The target is a putative zinc ribbon domain-containing protein from Pseudomonadota.

Target sequence: MYNAFMKKLLHQWELEKRRCQSCGMPLQYDPKGGGSEADGTTSGLYCSYCYDHGEFRDPHLSLDQMQARVRQLLRKRNAPWYIRAYMAHRIPTLRRWRSR

Starting minibinder sequence: NEEEELSPDERLFIEDIIWNAVAAGLSKKEALDIIKKMGIFDEKAAEKIVKKEYDKILKAYEEEPDEDEEPLSKEEKKERGLKTVADFWKKILN

This is the structural model for those sequences.
């Protein structure tokens, strides 16, 4: 049990090192591999659902609104409550939402 | 915030481990055992973080509305713990 669980945790962290710093989705799973920068290159920080041509698609979205949006999206996709809780509570640690 | 000997990034990683352990139905002791077995953190510093954060994270899960889900069996909880958030993102995007 623990060996398989530890392997999954390590794999998760490899993927989440490159997660969208706006919504938390791993960039590997973004069909476009990331949002576009103003010069057309692919962002290494933000996914294509959040970021386009160097700008956030919803620049006035609040932290609370992003958390609610993520919970709702995951619920529509039949995510269990513990996944929804994890993803929503992790959003404040992302670069878009950190005061740092 | 700077804490014991761990960097802010290491603290966040330990918190992510705790989130996944709670989701898998693991106790505080079991979560700490996993963190120690992973062997990538100073064990004394990691233990301090687990003691500080586990109950907060468990409370956050208890505050989530879960009334819309059927109870999971022990086998389903173990399978849940083996499925990662990354695997779920793959499912949701396809």
């Amino acid at each position: 049990m623990y060996n398989a669980f530890m392997k999954k945790l390590l794999h998760q962290w490899e993927l989440e090192k490159r997660r969208c710093q706006s919504c938390g989705m791993p960039l590997q799973y973004d069909p476009k591999g990331g949002g576009s920068e103003a010069d057309g290159t692919t962002s290494g920080l933000y996914c294509s659902y959040c970021y386009d041509h160097g700008e956030f698609r919803d620049p006035h979205l609040s932290l609370d609104q992003m958390q609610a949006r993520v919970r709702q999206l995951l619920r529509k996709r039949n995510a269990p409550w513990y996944i929804r809780a994890y993803m929503a509570h992790r959003i404040p640690t992302l670069r878009r939402w950190r005061s740092r | 915030n700077e804490e014991e000997e761990l960097s802010p990034d290491e603290r966040l990683f330990i918190e992510d481990i705790i989130w996944n352990a709670v989701a898998a139905g693991l106790s505080k002791k079991e979560a700490l055992d996993i963190i120690k077995k992973m062997g990538i953190f100073d064990e004394k510093a990691a233990e301090k973080i687990v003691k500080k954060e586990y109950d907060k994270i468990l409370k956050a899960y208890e505050e989530e509305p879960d009334e819309d889900e059927e109870p999971l069996s022990k086998e389903e909880k173990k399978e849940r713990g083996l499925k990662t958030v990354a695997d779920f993102w793959k499912k949701i995007l396809n």

All structures here are predicted, and each binding outcome is computed from the predicted interface rather than measured.

## Variant 1: R80S

Given R80S, the model expects greatly diminished binding. In the parent sequence, here the starting design, Arg80 in binder helix 4 lies against target Tyr82. With serine, the binder cannot be placed reliably. Arginine's long side chain can cover an aromatic ring that serine would struggle to reach, which may explain the loss.

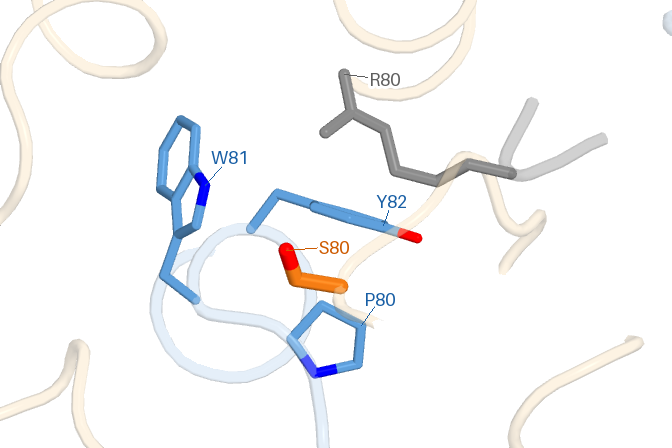
R80S overlaid on the parent pose near target Pro80, Trp81 and Tyr82, with the old side chain gray, the new one orange and target residues blue. Dashes in these pictures mark polar contacts in a single prediction; the text goes by what most predictions agree on, which may be fewer bonds.

## Variant 2: F88H

The computed binding call for F88H is a loss. Phe88, in binder helix 5, nestles among target Leu74, Asn78, Ala79, Pro80 and Ile83. Histidine is smaller and more polar, so it probably suits this largely hydrophobic patch less well, although the variant's own pose is uncertain.

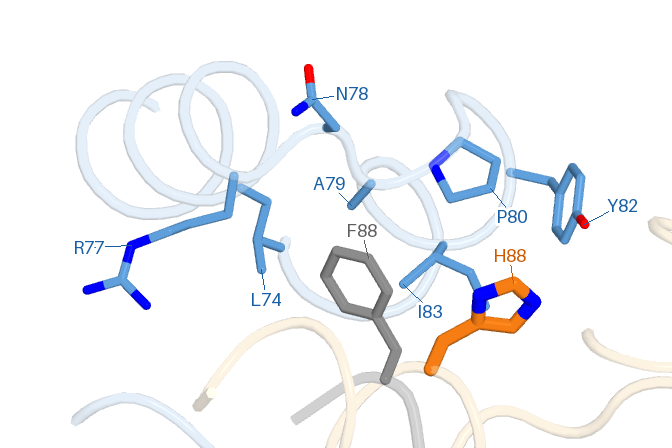
F88H beside target Leu74, Asn78, Ala79, Pro80 and Ile83.

## Variant 3: E64L

If E64L is made, predicted binding is far poorer. Binder loop residue Glu64 forms a salt bridge with target Arg71 and rests against target Trp81 and Ala85. No dependable pose emerges for the variant. Leucine offers nonpolar surface but cannot pair with arginine, so the missing charge is a plausible cause.

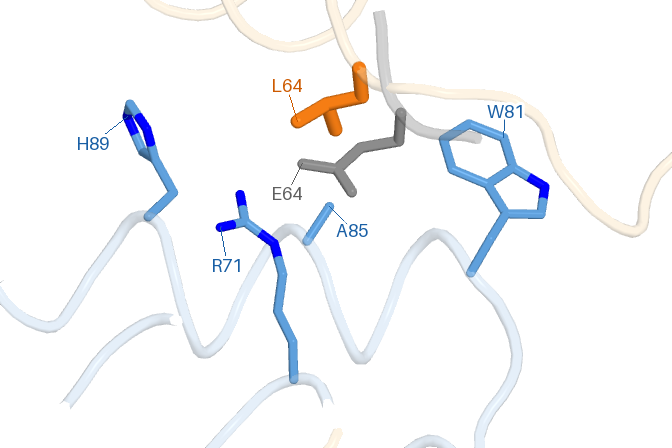
E64L with target Arg71, Trp81, Ala85 and His89.

## Variant 4: P8I/I40W

When P8I/I40W is introduced, the complex is predicted to be tighter. In binder helix 1, Pro8 has no consistent partner, whereas Ile8 reaches target Arg98. In a binder loop, Trp40 keeps the contact of Ile40 with target Trp13 and adds target Leu10. Elsewhere, binder Glu67 gains a salt bridge to target Arg75, and binder Phe88 leaves target Asn78.

Added packing may account for the gain, but neither edit can be credited alone. Both are carried forward into the new parent sequence.

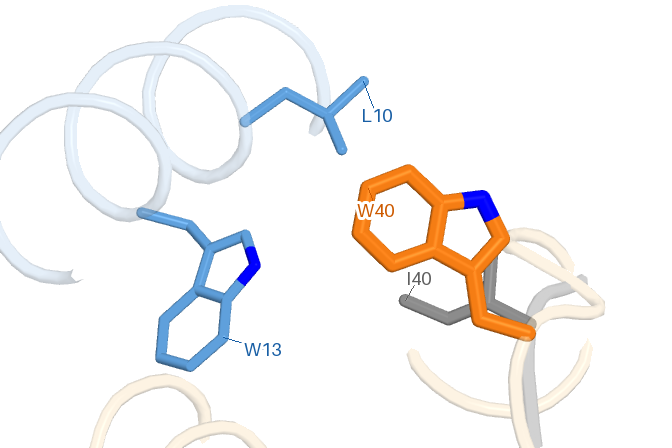
I40W beside target Leu10 and Trp13.

## Variant 5: G81V

Given G81V, the model expects sharply diminished binding. Gly81, in binder helix 4, only grazes target Phe5, and the variant has no trustworthy pose. So faint a contact explains little. Branched valine may crowd the site or resist a backbone shape that glycine allows.

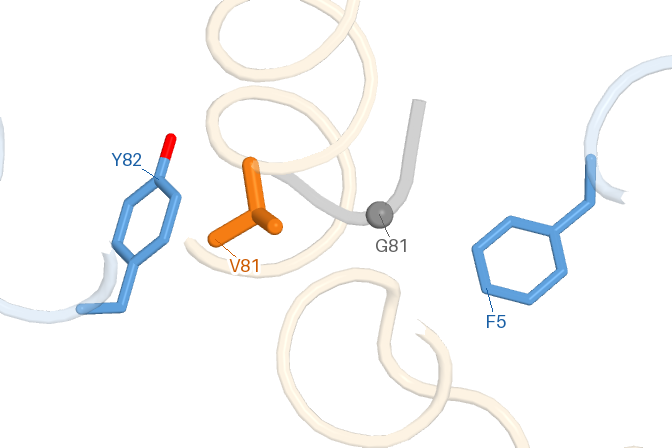
G81V overlaid on the parent pose, with target Phe5 and Tyr82.

## Variant 6: W89L

The predicted binding call for W89L is a large loss. Trp89, in binder helix 5, spreads across target Met25, Pro26, Tyr29, Leu74 and Met87. With leucine, the model finds no convincing arrangement. In this parent sequence, at least, the smaller side chain may leave too much of that broad hydrophobic surface uncovered.

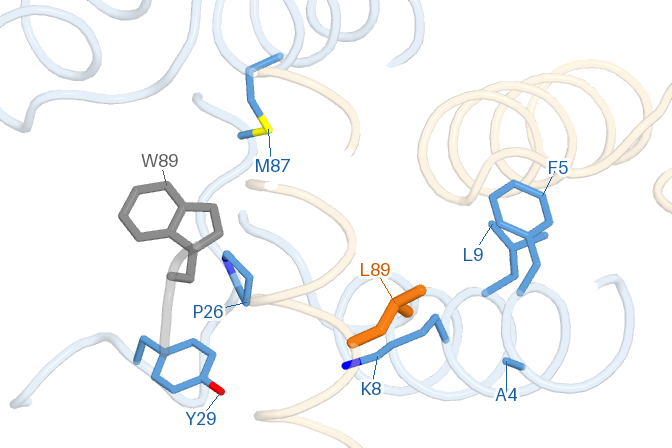
W89L overlaid on the parent pose, with target residues including Pro26, Tyr29 and Met87.

## Variant 7: L12F/D16L/V85I

If L12F/D16L/V85I is made, binding is expected to be much poorer. In binder helix 1, Leu12 touches target Thr93 and makes a backbone hydrogen bond to target Arg90. Nearby Asp16 forms salt bridges with target Arg19 and Arg90 and a hydrogen bond with target Tyr86, despite lying near the like-charged target Glu16. Binder Val85, in helix 5, also meets that tyrosine.

Leucine cannot supply the polar bonds of aspartate, but with three edits and no reliable pose, the cause stays open.

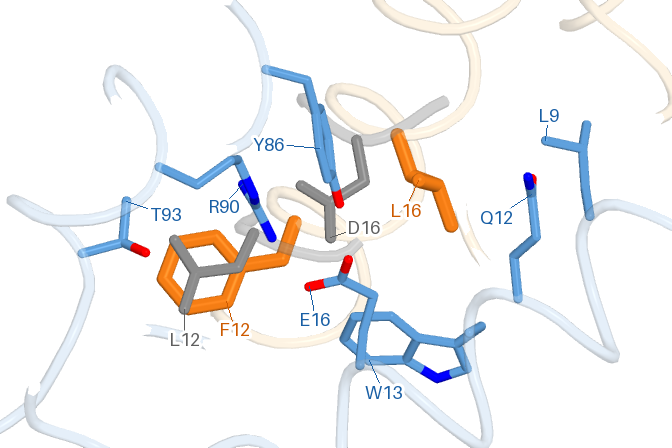
D16L and L12F near target Glu16, Tyr86, Arg90 and Thr93.

## Variant 8: D16H/W89L

When D16H/W89L is introduced, the modelled complex is far weaker, and its geometry is uncertain. The binder gives up both the charge that pairs Asp16 with target Arg19 and Arg90 and the broad ring of its Trp89. Since W89L alone is already damaging in this parent sequence, the histidine's share cannot be judged.

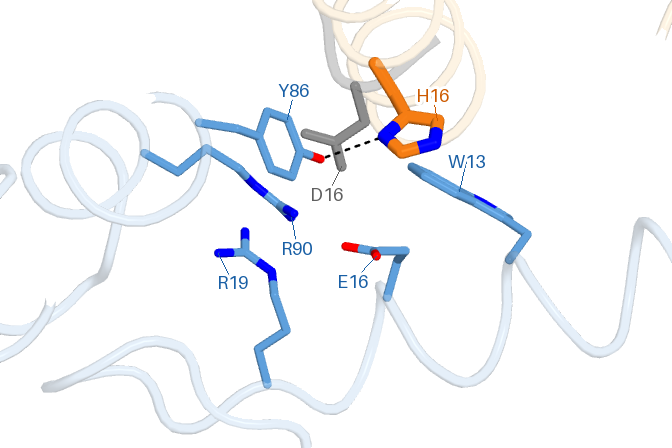
D16H among target Trp13, Glu16, Arg19, Tyr86 and Arg90.

## Variant 9: L12E/W89I

Given L12E/W89I, the model expects strongly diminished binding and cannot settle on a pose. Glutamate puts a charge where binder Leu12 meets target Thr93. Isoleucine offers less surface than binder Trp89 to the patch around target Pro26 and Tyr29, and its branching is less favorable in a helix. Either edit could be responsible.

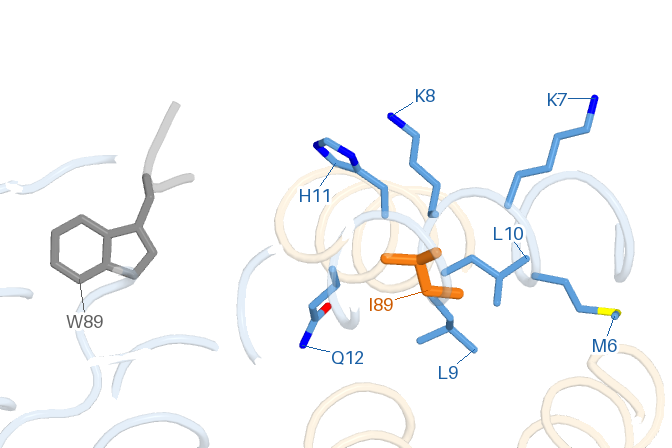
W89I overlaid on the parent pose, with target residues Met6 through Gln12.

## Variant 10: D16F/F88H

The computed call for D16F/F88H is a loss of binding, and the new contacts cannot be read with confidence. Phenylalanine cannot reproduce the salt bridges of binder Asp16, while histidine makes the binder more polar opposite target Leu74, Ala79 and Ile83. F88H alone is unfavorable in the starting design, so the effect of D16F remains unclear.

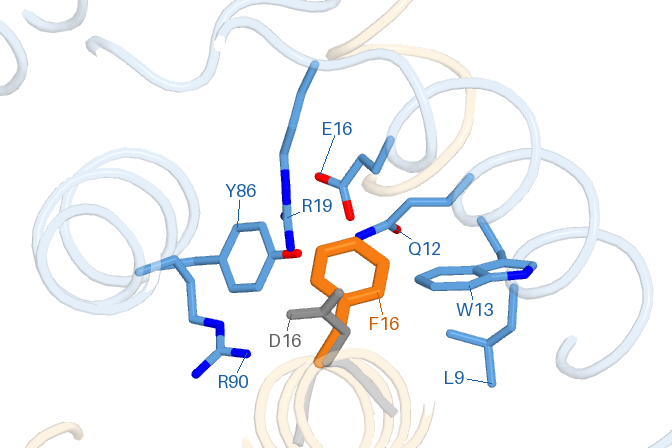
D16F overlaid on the parent pose, near target Glu16, Arg19, Tyr86 and Arg90.

## Variant 11: I92E

If I92E is made, binding is predicted to be better. Ile92, in the binder's terminal loop, leans on target Arg77, whereas Glu92 only brushes it. Binder Phe88 regains target Asn78 but leaves Leu74, and binder Trp89 adds target Gly24. Binder Tyr61 loses its hydrogen bond to the backbone of target Tyr82, and binder Asp68 its salt bridge to target Arg84.

These exchanges do not clearly explain the gain. A negative charge may suit the surroundings of target Arg77, although no salt bridge appears there. Glu92 joins the parent sequence.

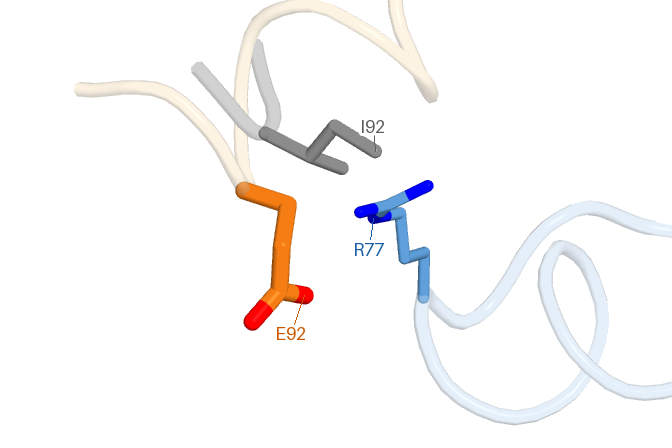
I92E beside target Arg77.

## Variant 12: M38P/W89Y

When M38P/W89Y is introduced, the predicted complex is much weaker. Met38, in binder helix 2, lightly touches target Met6 and Leu10, while proline holds no lasting contact. Binder Tyr89 retains target Met25, Pro26 and Leu74 but loses Gly24, Tyr29 and Leu73. The hydrogen bond from binder Asn20 to target Gln12 also disappears. A proline-distorted helix and a smaller ring are both plausible contributors.

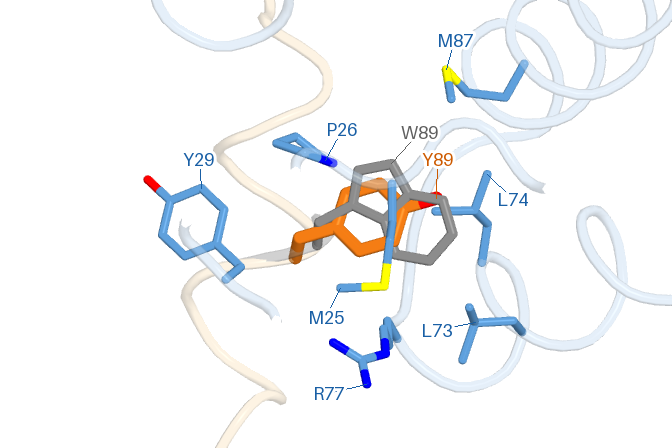
W89Y with target Met25, Pro26, Tyr29, Leu73 and Leu74.

## Variant 13: D16H

Given D16H alone, the model expects greatly diminished binding. Binder His16 contacts target Gln12 and Trp13 and hydrogen bonds to target Tyr86 and the backbone of Leu9. However, the salt bridges to target Arg19 and Arg90 are gone, as are binder contacts from Trp19, Ala24 and Glu30 to target Arg90, Phe5 and Tyr2, respectively. In this parent sequence, the new interactions apparently do not repay the losses.

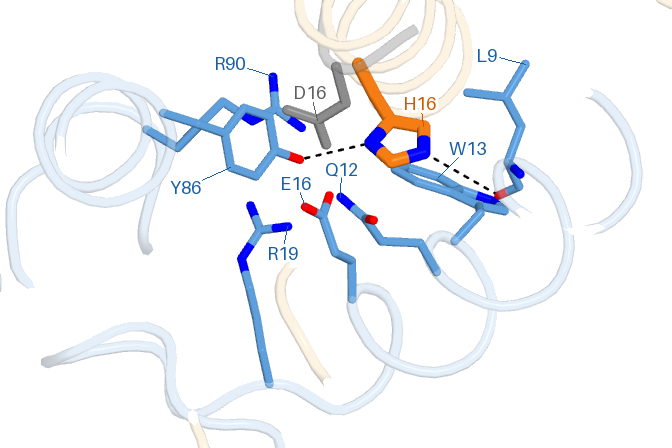
D16H with target Leu9, Gln12, Trp13, Arg19, Tyr86 and Arg90.

## Variant 14: W19Q/R80N

The predicted call for W19Q/R80N is a large loss of binding, with no reliable placement of the binder. Trp19, in binder helix 1, lies against target Tyr86, His89 and Arg90, and binder Arg80 against target Tyr82. Two smaller amides probably strip away packing surface. This agrees with R80S, but does not isolate the role of Trp19.

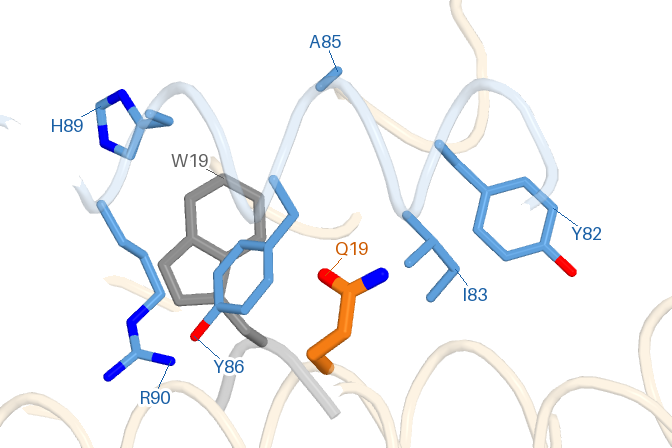
W19Q near target Tyr82, Tyr86, His89 and Arg90.

## Variant 15: W40I/E67P/E92I

If W40I/E67P/E92I is made, binding is expected to be poorer. All three positions lie in binder loops. Ile40 drops the contact with target Leu10, Pro67 trades a salt bridge to target Arg75 for a glancing touch on target Trp81, and Ile92 settles against target Arg77. Binder Asp66 takes over the bridge to Arg75. Removing two negative charges near target arginines may nevertheless be costly.

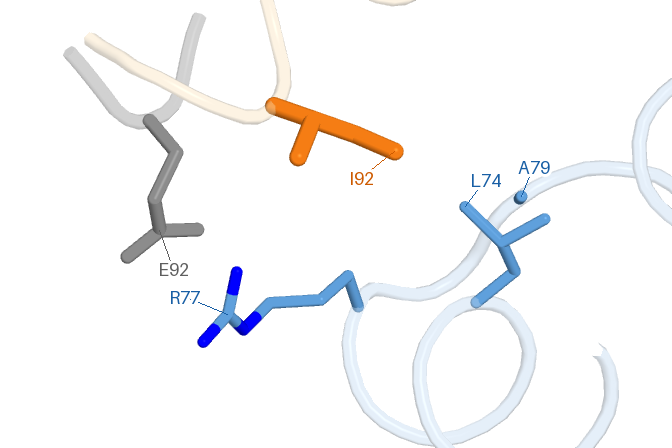
E92I with the parent binder overlaid on the new pose, near target Leu74, Arg77 and Ala79.

## Variant 16: V85L/A86E/L93F

When V85L/A86E/L93F is introduced, the modelled complex is far weaker. In binder helix 5, Val85 fits against target Ile83, Tyr86 and Met87, and Ala86 against target Leu15 and Tyr29. Binder loop residue Leu93 skims target Met25 and Tyr49. Every replacement is larger and one is charged, so crowding or a buried charge is possible, but no credible pose is available to distinguish them.

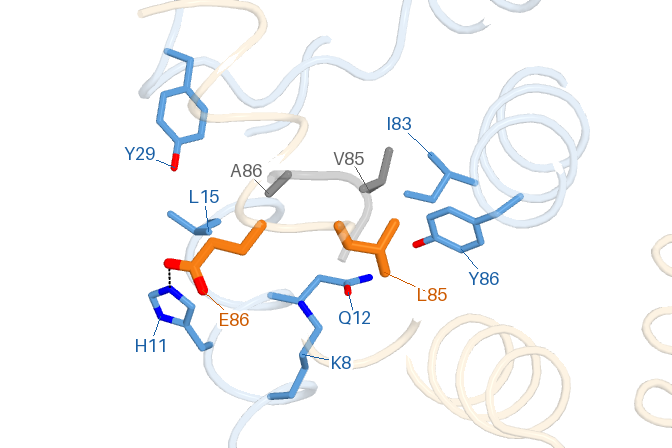
V85L and A86E near target Gln12, Leu15, Tyr29, Ile83 and Tyr86.

## Variant 17: W40I

Given W40I, the model expects essentially unaltered binding. Binder position 40 loses target Leu10, while binder Met38 comes to rest on target Leu9 and Leu10, perhaps compensating. The parent sequence keeps Trp40, but the large ring appears dispensable. This suggests that the loss in variant 15 involves E67P, E92I or both.

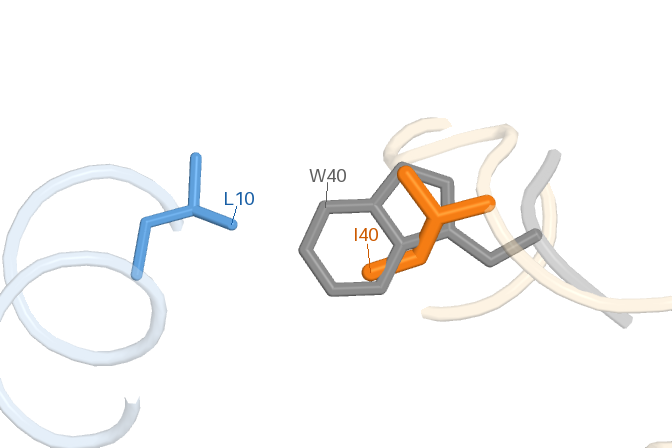
W40I beside target Leu10.

## Variant 18: D16H/W40I/W89L

The computed binding call for D16H/W40I/W89L is a large gain, and the binder shifts on the target. Binder His16 now lies against target Ile83 and Tyr86, and binder Ile40 against target Leu10 and Trp13. Binder Leu89 keeps target Pro26, Tyr29 and Leu74 and adds a backbone hydrogen bond to target Arg77.

Binder Asp9 takes over the salt bridge to target Arg19, while binder Glu10 and Phe13 gain target Trp13 and Gln12, respectively. Binder Leu12 and Glu15 release target Arg90. This variant becomes the parent sequence.

None of these edits helps when tried alone, so they appear to cooperate, probably through the shifted pose. The unfavorable variant 8 also carries His16 and Leu89, and differs only in having Trp40 and Ile92. The value of the pair thus depends on one or both of those binder positions.

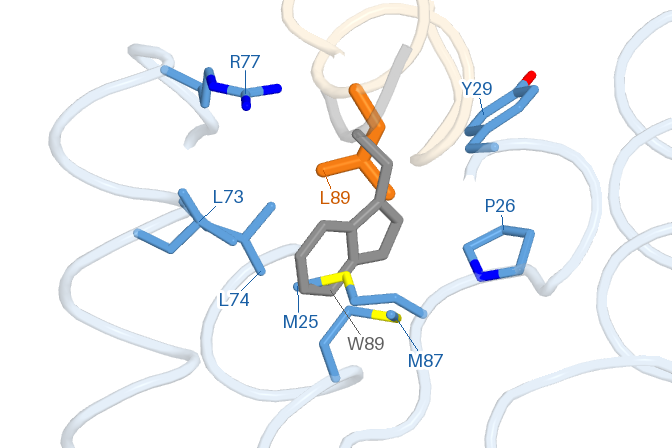
W89L with target Pro26, Tyr29, Leu74 and Arg77.

## Variant 19: I8E/E92I

If I8E/E92I is made, predicted binding is far poorer. Binder Glu8 sits more firmly against target Thr93 than Ile8 does, and binder position 92 moves from target Arg77 to Leu74. The pose shifts again. Despite some new contacts, binder Asp9 loses its bridge to target Arg19, and binder Ile40 and Arg80 leave target Leu10 and Pro80, respectively. The result fits a preference for Glu92, although I8E may contribute.

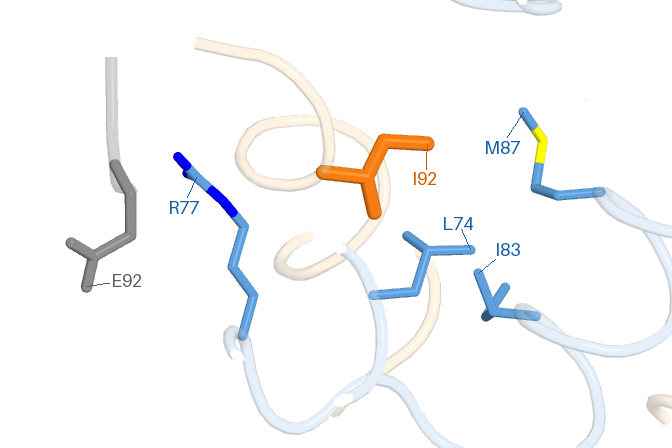
E92I with the parent binder overlaid on the new pose, near target Leu74, Arg77, Ile83 and Met87.

## What the target wants

The best design overall is variant 18, which differs from the start by P8I/D16H/W89L/I92E. It is predicted to bind far better, with a confidently modelled interface.

Final sequence: NEEEELSIDERLFIEHIIWNAVAAGLSKKEALDIIKKMGIFDEKAAEKIVKKEYDKILKAYEEEPDEDEEPLSKEEKKERGLKTVADFLKKELN

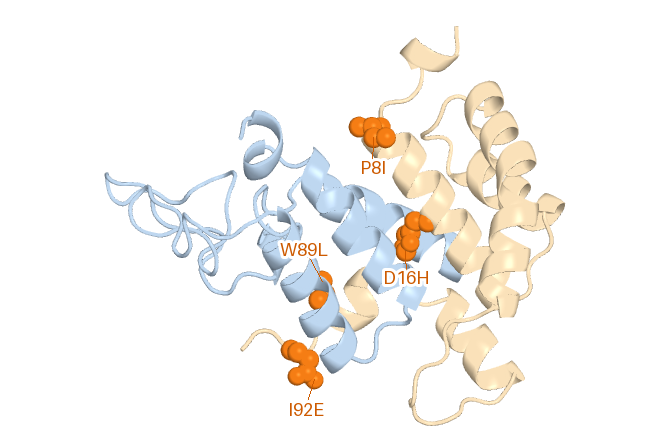
The final complex, with the target pale blue, the binder pale orange and side chains that differ from the start as orange spheres.

The predictions favor broad hydrophobic packing supported by complementary charges. Binder Phe13, Ile17, Ile34, Met38 and Ile40 cover the target helix bearing Phe5, Leu9, Leu10 and Trp13, while binder Trp19 and Tyr61 meet target Tyr82. In binder helix 5, compact Val85 and Ala86, aromatic Phe88 and nonpolar Leu89 engage the surface around target Tyr29, Leu74, Ile83 and Tyr86. Acidic binder residues face target arginines: Asp9 pairs with Arg19 and Arg90, Glu67 pairs with Arg84, and Glu92 lies against Arg77.

Single edits favor glutamate at binder positions 64 and 92, arginine at 80, glycine at 81 and phenylalanine at 88. The predictions discourage shortening Arg80, enlarging Gly81, making position 88 more polar, or leaving target Arg19 without an acidic partner. Binder positions 16 and 89 depend on context: aspartate and tryptophan are favored in the earlier pose, whereas histidine and leucine are favored only when tried together alongside Ile40 and Glu92.